Engineer: This site mixes an exposed strand edge, greasy aromatic side chains, clustered histidines and scattered charges. A binder has to cover the nonpolar parts without leaving buried polar groups unpaired. The target is endoribonuclease YbeY from Burkholderiales, and the design is a 76-residue minibinder.

Target sequence: MTDLSLSVQYAVDAPDLPRWRLRGWVKRAIAGARTHLENQLDIEQVVLTIRLIDEVEARELNRTFRGRDYATNVLTFNFDPAPGTETIFQADIAICEAVLRQEATQQHKPVLDHAAHLCIHATLHALGFEHETDDQAQEMESLETEILAGMGIADPYQVRN

Starting binder: QSSPKVERFLKMYGEELLKGIPEDTLVKIIIEPGSGPEADEDDEPVTVTGRLKDVKRHIRENPELSKSASDEEDDQ

Modelled complex:
């Protein structure tokens, strides 16, 4: 059983992304991660802040941390736990609503399907999943696809025409 | 001596996203490239790791250089 504390900050209007919807996606990611990890790690508490930001903020963050001068879709700030609290995960997530919407249009997918994917993706990062190696990327992407499939959402990593 | 733009930026991310986090906390920042038209298809996520206080100092010291002298004039 995981205790979830979720705070949502709206720097932009995001009527399609109410807190209850974001909370539902975060809970699905936590549940999927717990099943995937079994006895490897216990997730007792998750403390998240999700901030919905505009393109100006997203551009500034991307320029500052990636050195690229354009608005990106999502950033995750993972905080190392204090000693003795390794089952407590704390992170902040910044999501650019305008970029997420643009990407969904470009990829010909429903906005909410794309939003669910980005939210789950960032939540898995908050829980310690990485994609720096091929094995890590495969593990993380497979878990995301499984969680999304349980929601009736198509595999975001596969394009078949 | 930070500019007003830098101080506002630090207040937003120090007070709203990073509020209540001890300054010595190790932070891993993962920035996705996105899939918009300005992202290269080969772009990969970037991970930056550091102490929170050092991350805030990096922002304070580097945004003015990234924005060039023209942004300083526009703040007049």
């Amino acid at each position: 059983m995981t205790d979830l504390s979720l705070s949502v900050q709206y720097a932009v209007d995001a009527p399609d992304l109410p807190r209850w919807r974001l909370r539902g996606w975060v809970k699905r990611a936590i549940a999927g991660a717990r099943t995937h990890l079994e006895n490897q790690l216990d997730i007792e508490q998750v403390v998240l802040t999700i901030r919905l930001i505009d393109e100006v903020e997203a551009r500034e963050l991307n320029r500052t941390f990636r050195g690229r001068d354009y608005a990106t879709n999502v950033l995750t700030f993972n905080f190392d736990p204090a000693p003795g609290t390794e089952t407590i995960f704390q992170a902040d997530i910044a999501i650019c609503e305008a970029v997420l919407r643009q990407e969904a249009t470009q990829q010909h997918k429903p906005v909410l399907d794309h939003a669910a994917h980005l939210c789950i993706h960032a939540t898995l990062h908050a829980l310690g999943f990485e994609h720096e190696t091929d094995d890590q990327a495969q593990e993380m992407e497979s878990l995301e696809t499984e969680i999304l499939a349980g929601m009736g959402i198509a595999d975001p990593y596969q394009v078949r025409n | 001596q930070s500019s007003p733009k830098v101080e506002r930026f630090l207040k937003m991310y120090g007070e709203e996203l990073l509020k209540g986090i001890p300054e010595d906390t190790l932070v891993k920042i993962i920035i996705e490239p996105g899939s918009g038209p300005e992202a290269d298809e080969d772009d990969e996520p970037v991970t930056v790791t550091g102490r929170l206080k050092d991350v805030k100092r990096h922002i304070r010291e580097n945004p003015e250089l990234s924005k060039s002298a023209s942004d300083e004039e526009d703040d007049q």

Analyst: The structures and binding changes all come from computational modelling of the interface, and none is measured. Each step mutates the binder and is compared with the baseline, the best design so far.

Engineer: I30 pairs its backbone with target T76 and rests against target H125, while S66 grazes target R63. What does I30V/S66N do to binding?

Analyst: Predicted binding holds steady, so the baseline stays. V30 keeps both contacts, and N66 has no lasting partner. Valine also suits a strand, which may explain the tolerance.

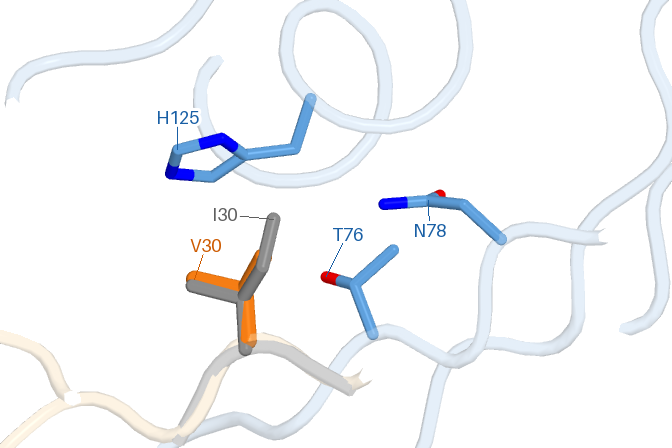
I30V beside target T76, N78 and H125, with the old side chain gray, the new one orange and target residues blue. These views use one predicted model apiece and draw its polar contacts as dashes; the text counts only contacts that most of the models share.

Engineer: E16 has a backbone hydrogen bond with target Q9, and S66 only brushes target R63. What is the expected outcome of E16H/S66L?

Analyst: Probably improved binding, and both mutations enter the baseline. H16 keeps that bond and also leans on and hydrogen-bonds to target R51, while L66 covers target T64. Either added contact could be responsible.

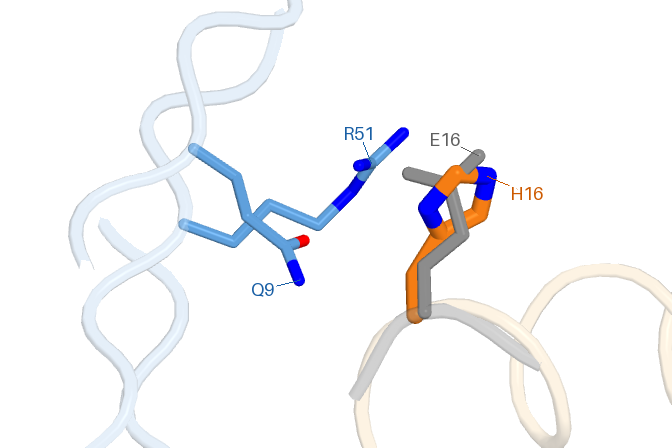
E16H with target Q9 and R51.

Engineer: L17 lies against target R51, F77 and D92, and I31 against target N62, F65, R66 and L75. Suppose L17Y/I31V were introduced. What would happen?

Analyst: Binding is predicted to improve, and both are carried forward. Y17 contacts target R51, L61, F77 and A94 and hydrogen-bonds to target E57. V31 gives up target F65, which binder V48 now touches. A ring with a polar tip plausibly suits this mixed patch, though neither mutation is isolated.

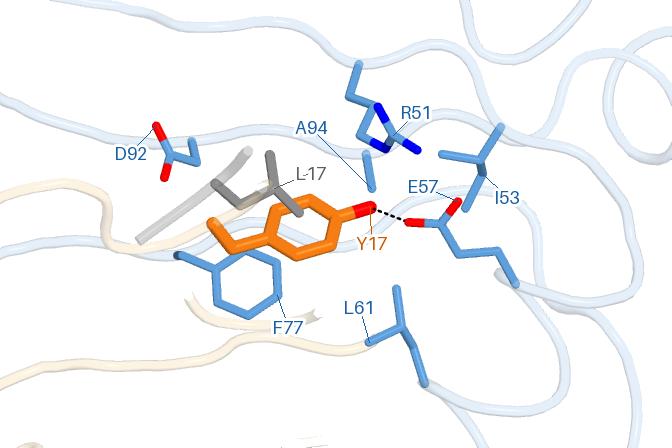
L17Y among target R51, E57, L61, F77 and A94.

Engineer: V27 touches target F79. E32 makes backbone bonds with target T72 and V74 and hydrogen-bonds to target H121, H125 and H131. Does V27N/E32H damage the interface?

Analyst: Yes, predicted binding suffers badly, and the baseline stands. The variant cannot be placed reliably, so its contacts are unknown. Removing the carboxylate from the histidines or putting an amide against a phenyl ring could each be costly.

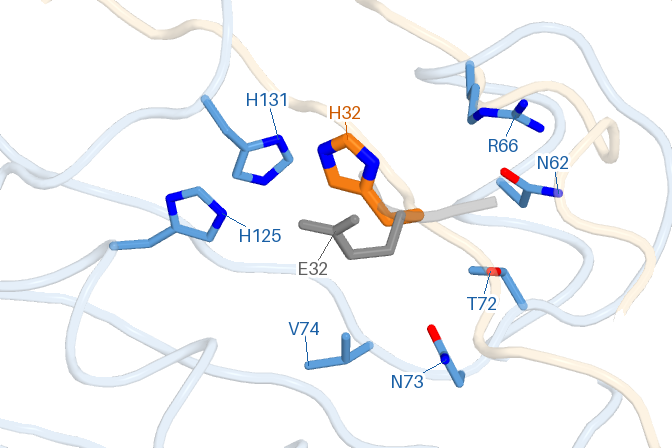
E32H, laid onto the earlier design's pose, near target T72, V74, H125 and H131.

Engineer: F9 sits against target L61 and T64, and D43 forms salt bridges with target R66 and R68. What does F9Y/D43W do?

Analyst: It greatly weakens predicted binding and is dropped. Y9 touches target E60 instead, and W43 hardly reaches target R66. Lost charge pairing and displaced ring packing may both contribute.

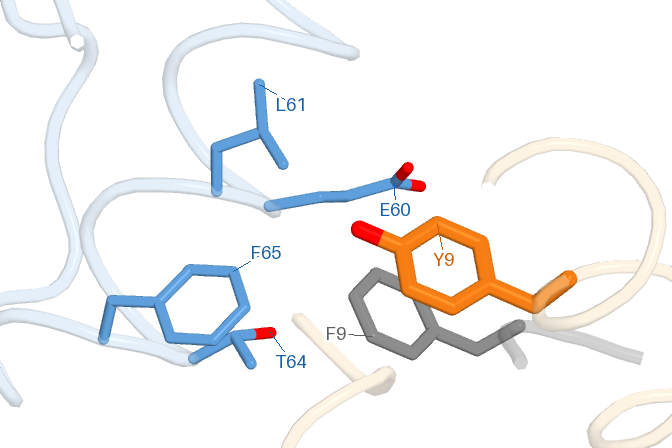
F9Y beside target E60, L61, T64 and F65.

Engineer: P33 has backbone bonds with target Y70 and T72, and T47 skims target E132. What should I expect from P33E/T47N?

Analyst: Much weaker predicted binding, so neither is kept. No dependable bound arrangement emerges to explain it. Proline may hold the loop in shape, and threonine may support its strand.

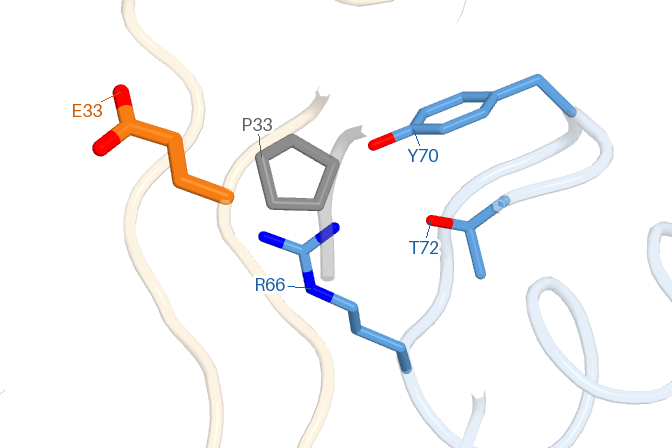
P33E near target R66, Y70 and T72.

Engineer: L18 contacts target F77 and F79 and has a backbone bond with target D92. I21 also meets F79. Suppose the binder carried L18R/I21V?

Analyst: Binding is expected to weaken, so the baseline is unchanged. V21 still reaches target F79, but R18 has no stable contact, and binder Y17 loses target R51 and E57. A charge probably fits this aromatic patch poorly.

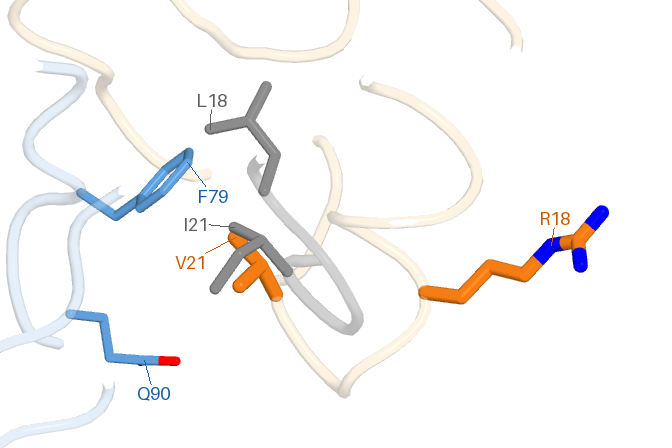
L18R/I21V with target F79 and Q90, the old binder laid onto the new pose.

Engineer: L26 pairs its backbone with target D80, and E32 engages the target histidines. Can you tell me whether L26R/E32P harms the interface?

Analyst: Yes, modelled binding falls sharply, and the pair is rejected. R26 keeps its pairing, but P32 merely rests on target V74, and binder P33 loses its backbone bonds. Proline lacks both a carboxylate and a backbone NH, making it the likelier cause.

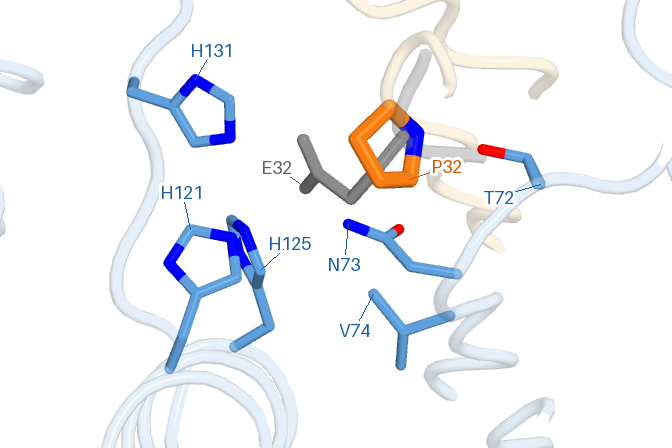
E32P with target T72, V74, H121, H125 and H131.

Engineer: What does L26K alone do, at that same contact with target D80?

Analyst: Nothing notable in the prediction, and the baseline stays. K26 preserves the contact, which suggests that backbone pairing matters more here than the side chain.

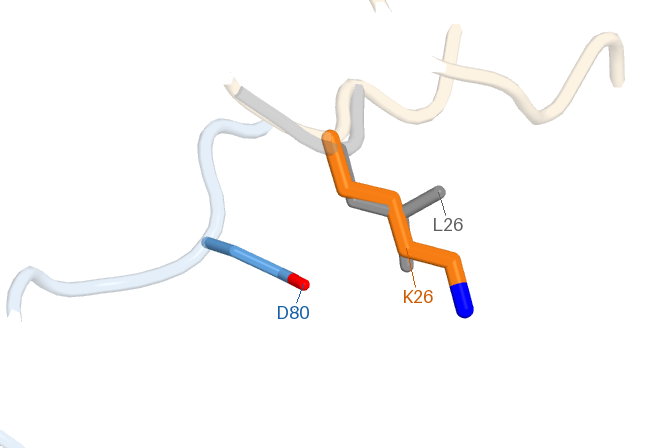
L26K beside target D80.

Engineer: S35 has a backbone bond with target E103 and a hydrogen bond to target Q107. What is the expected outcome of S35T?

Analyst: Probably unchanged binding, so serine remains. T35 keeps both bonds, presumably helped by retaining a hydroxyl. An extra bond to target E103 brings no evident gain.

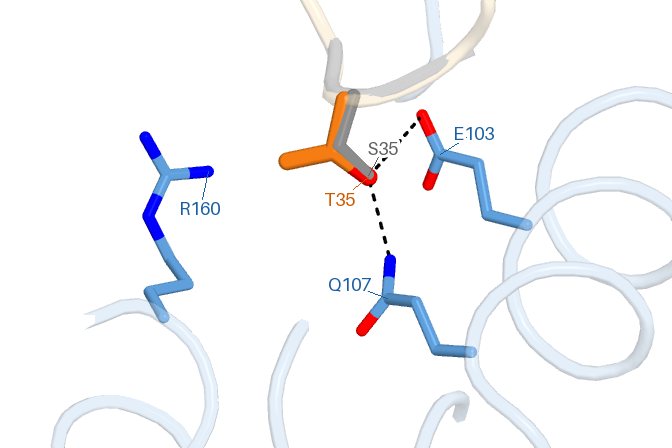
S35T with target E103, Q107 and R160.

Engineer: E32 bonds to the target histidines, and K67 has a backbone bond with target R63. What would happen with E32P/K67S?

Analyst: Predicted binding would be far weaker, so neither is adopted. S67 keeps its bond. P32 gains a backbone bond with target R66 but loses the histidines and the backbone pairing with target V74. Position 32 again looks responsible, although it does not change alone.

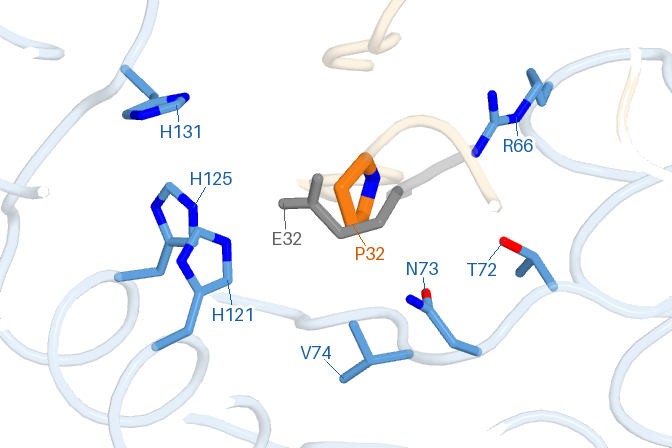
E32P among target R66, V74, H121, H125 and H131.

Engineer: M12 only grazes target E60. Does M12Q damage the interface?

Analyst: No, binding is predicted to hold, and the baseline stays. Q12 finds no steady partner, so this position seems peripheral.

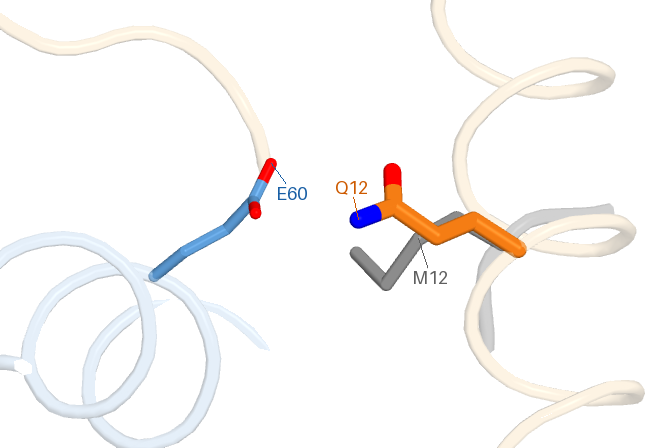
M12Q near target E60.

Engineer: I59 rests on target T64 and F65, and L65 has a backbone bond with target R63. What does I59V/L65E do?

Analyst: It weakens computed binding and is set aside. Binder E65 keeps the bond, but V59 loses target F65 and scarcely meets T64. Shorter reach is a plausible cause, though the new charge may contribute.

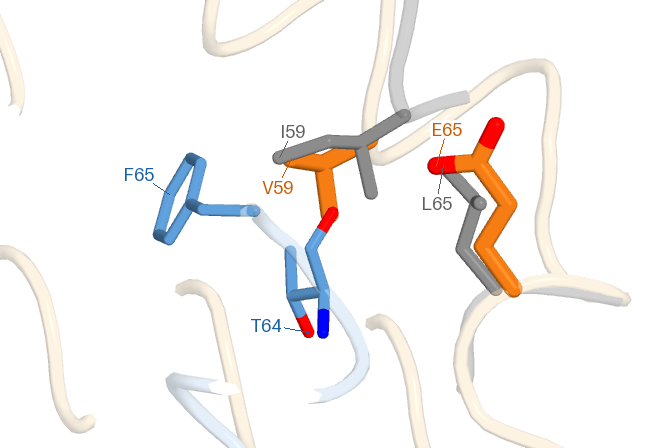
I59V/L65E with target T64 and F65.

Engineer: Y17 contacts target R51, E57, L61, F77 and A94, and D40 forms a salt bridge with target R68. What is expected from Y17E/D40E?

Analyst: Diminished binding is predicted, so the baseline stands. Neither glutamate holds a steady contact, and binder H16 and L18 lose interactions too. Removing the ring probably loosens this end of the helix.

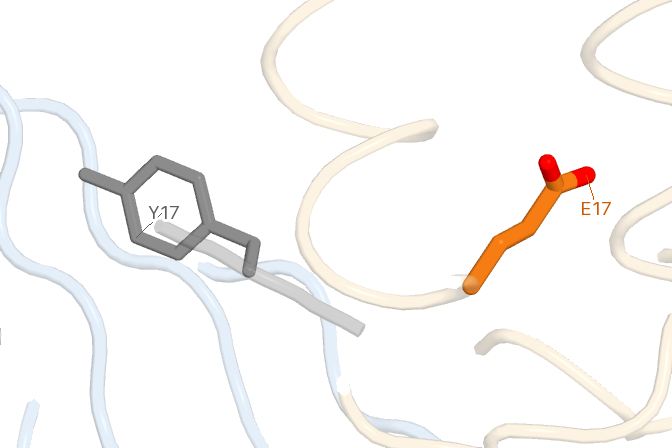
Y17E, with the old binder laid onto the new pose.

Engineer: H16 leans on and hydrogen-bonds to target R51, while K67 has its backbone bond with target R63. Suppose H16E/K67S were introduced?

Analyst: Predicted binding would drop steeply, and both are discarded. Neither new residue keeps a stable contact, and binder Y17 loses target F77. That fits a useful role for histidine, even though glutamate might seem arginine's natural partner, but K67S could share the blame.

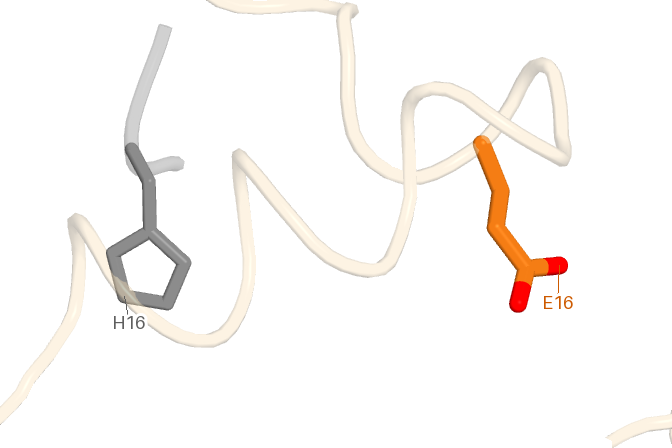
H16E, with the old binder laid onto the new pose.

Engineer: V31 nestles among target N62, R66 and L75. Does V31L hurt the interface?

Analyst: Yes, predicted binding suffers, so valine stays. L31 gains target F65 but loses N62. The compact, beta-branched valine probably fits this strand position better.

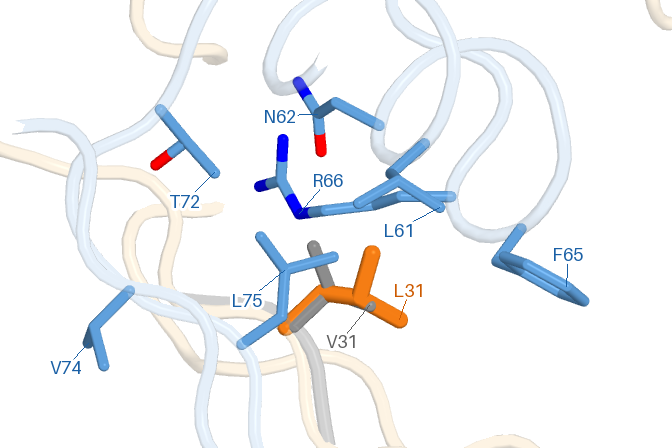
V31L among target N62, F65, R66 and L75.

Engineer: Y17 hydrogen-bonds to target E57 while touching R51, L61, F77 and A94, and V31 meets target N62, R66 and L75. What does Y17F/V31I do?

Analyst: It weakens predicted binding greatly and is not kept. F17 lies against target R51, D92, I93 and A94, losing E57, L61 and F77. I31 adds target F65 as binder V48 loses it. The hydroxyl may position the ring, though extra bulk at 31 could also matter.

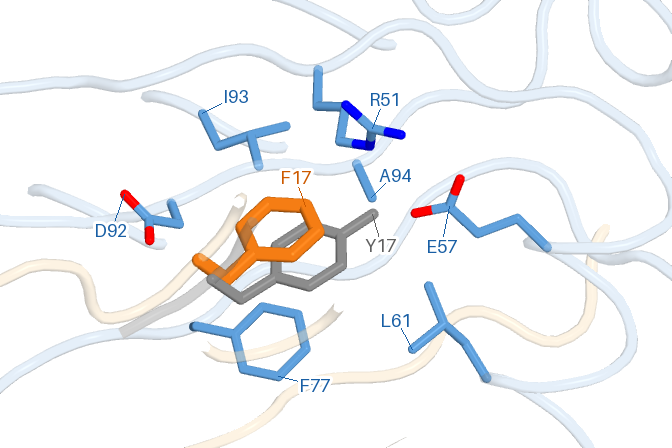
Y17F with target R51, E57, L61, F77, D92, I93 and A94.

Engineer: Y13 lies against target L61, F65 and F77. What is the expected outcome of Y13L?

Analyst: Probably improved binding, and it becomes the baseline. L13 keeps target F65 and F77 and adds no partner, so the contacts do not explain the gain. Perhaps a smaller, wholly nonpolar side chain fits those rings more easily.

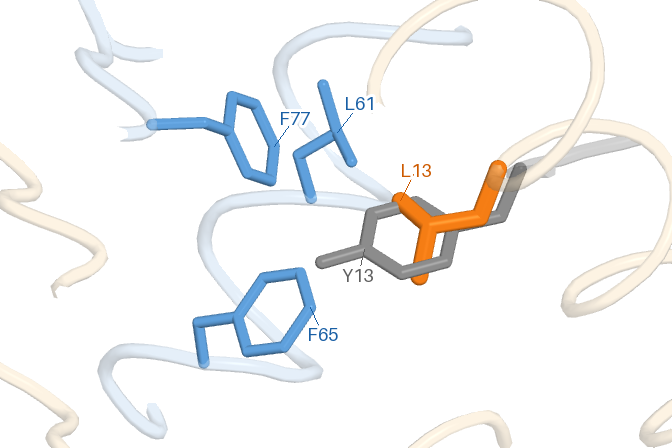
Y13L beside target L61, F65 and F77.

Engineer: F9 now covers target E60, L61, T64 and F65, and G34 has a backbone bond with target T72. What would F9T/G34R do if introduced?

Analyst: Binding is predicted to weaken, so the baseline stays. T9 only hydrogen-bonds to target E60. R34 keeps its bond and reaches target Y70, V99 and Q102, but binder P33 loses its bonds to target Y70 and T72. Lost aromatic packing or a disturbed loop may outweigh the additions.

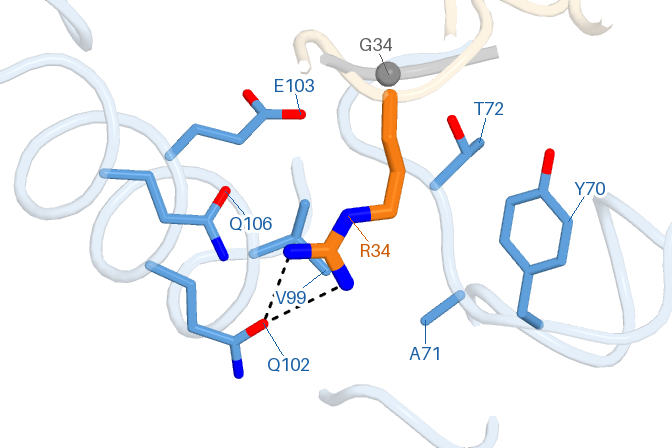
G34R with target Y70, T72, V99 and Q102.

Engineer: Which design is best overall?

Analyst: The one carrying Y13L/E16H/L17Y/I31V/S66L. It is predicted to bind far better than the start, with a confidently modelled interface.

Final binder: QSSPKVERFLKMLGEHYLKGIPEDTLVKIIVEPGSGPEADEDDEPVTVTGRLKDVKRHIRENPELLKSASDEEDDQ

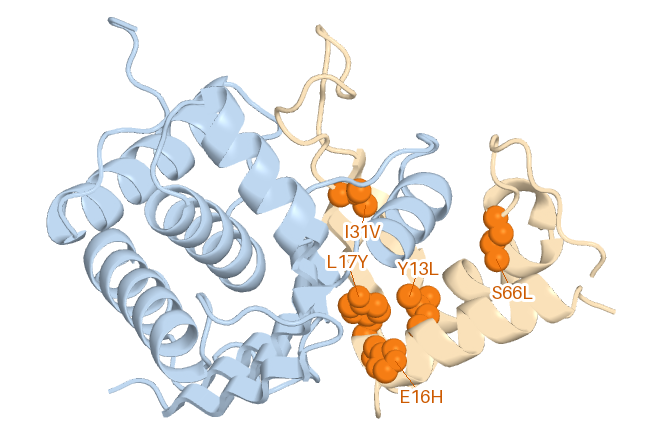
The final complex, with the target pale blue, the binder pale orange and side chains that differ from the start as orange spheres.

Engineer: What does this target want from a binder?

Analyst: The predictions favor backbone pairing from binder positions 26, 28, 30 and 32 to target D80, N78, T76 and V74. Along that stretch they prefer a compact valine at 31, glutamate at 32 facing the target histidines, and proline at 33. Target F65, F77 and F79 call for nonpolar cover, supplied by binder F9, L13, L18, V27 and I59. Binder H16 and Y17 offer rings that also hydrogen-bond, suiting target R51 and E57, while acidic loop residues complement target R68.

Binder positions 12, 26, 30 and 35 appear to tolerate some change. The predictions argue against leucine at 31, replacing E32 or P33, putting charge at 17 or 18, removing the hydroxyl at 17, and shrinking 9 or 59. Leucine over tyrosine at 13 and valine over leucine at 31 rest on single mutations, whereas the other preferences are inferred from contacts and paired changes.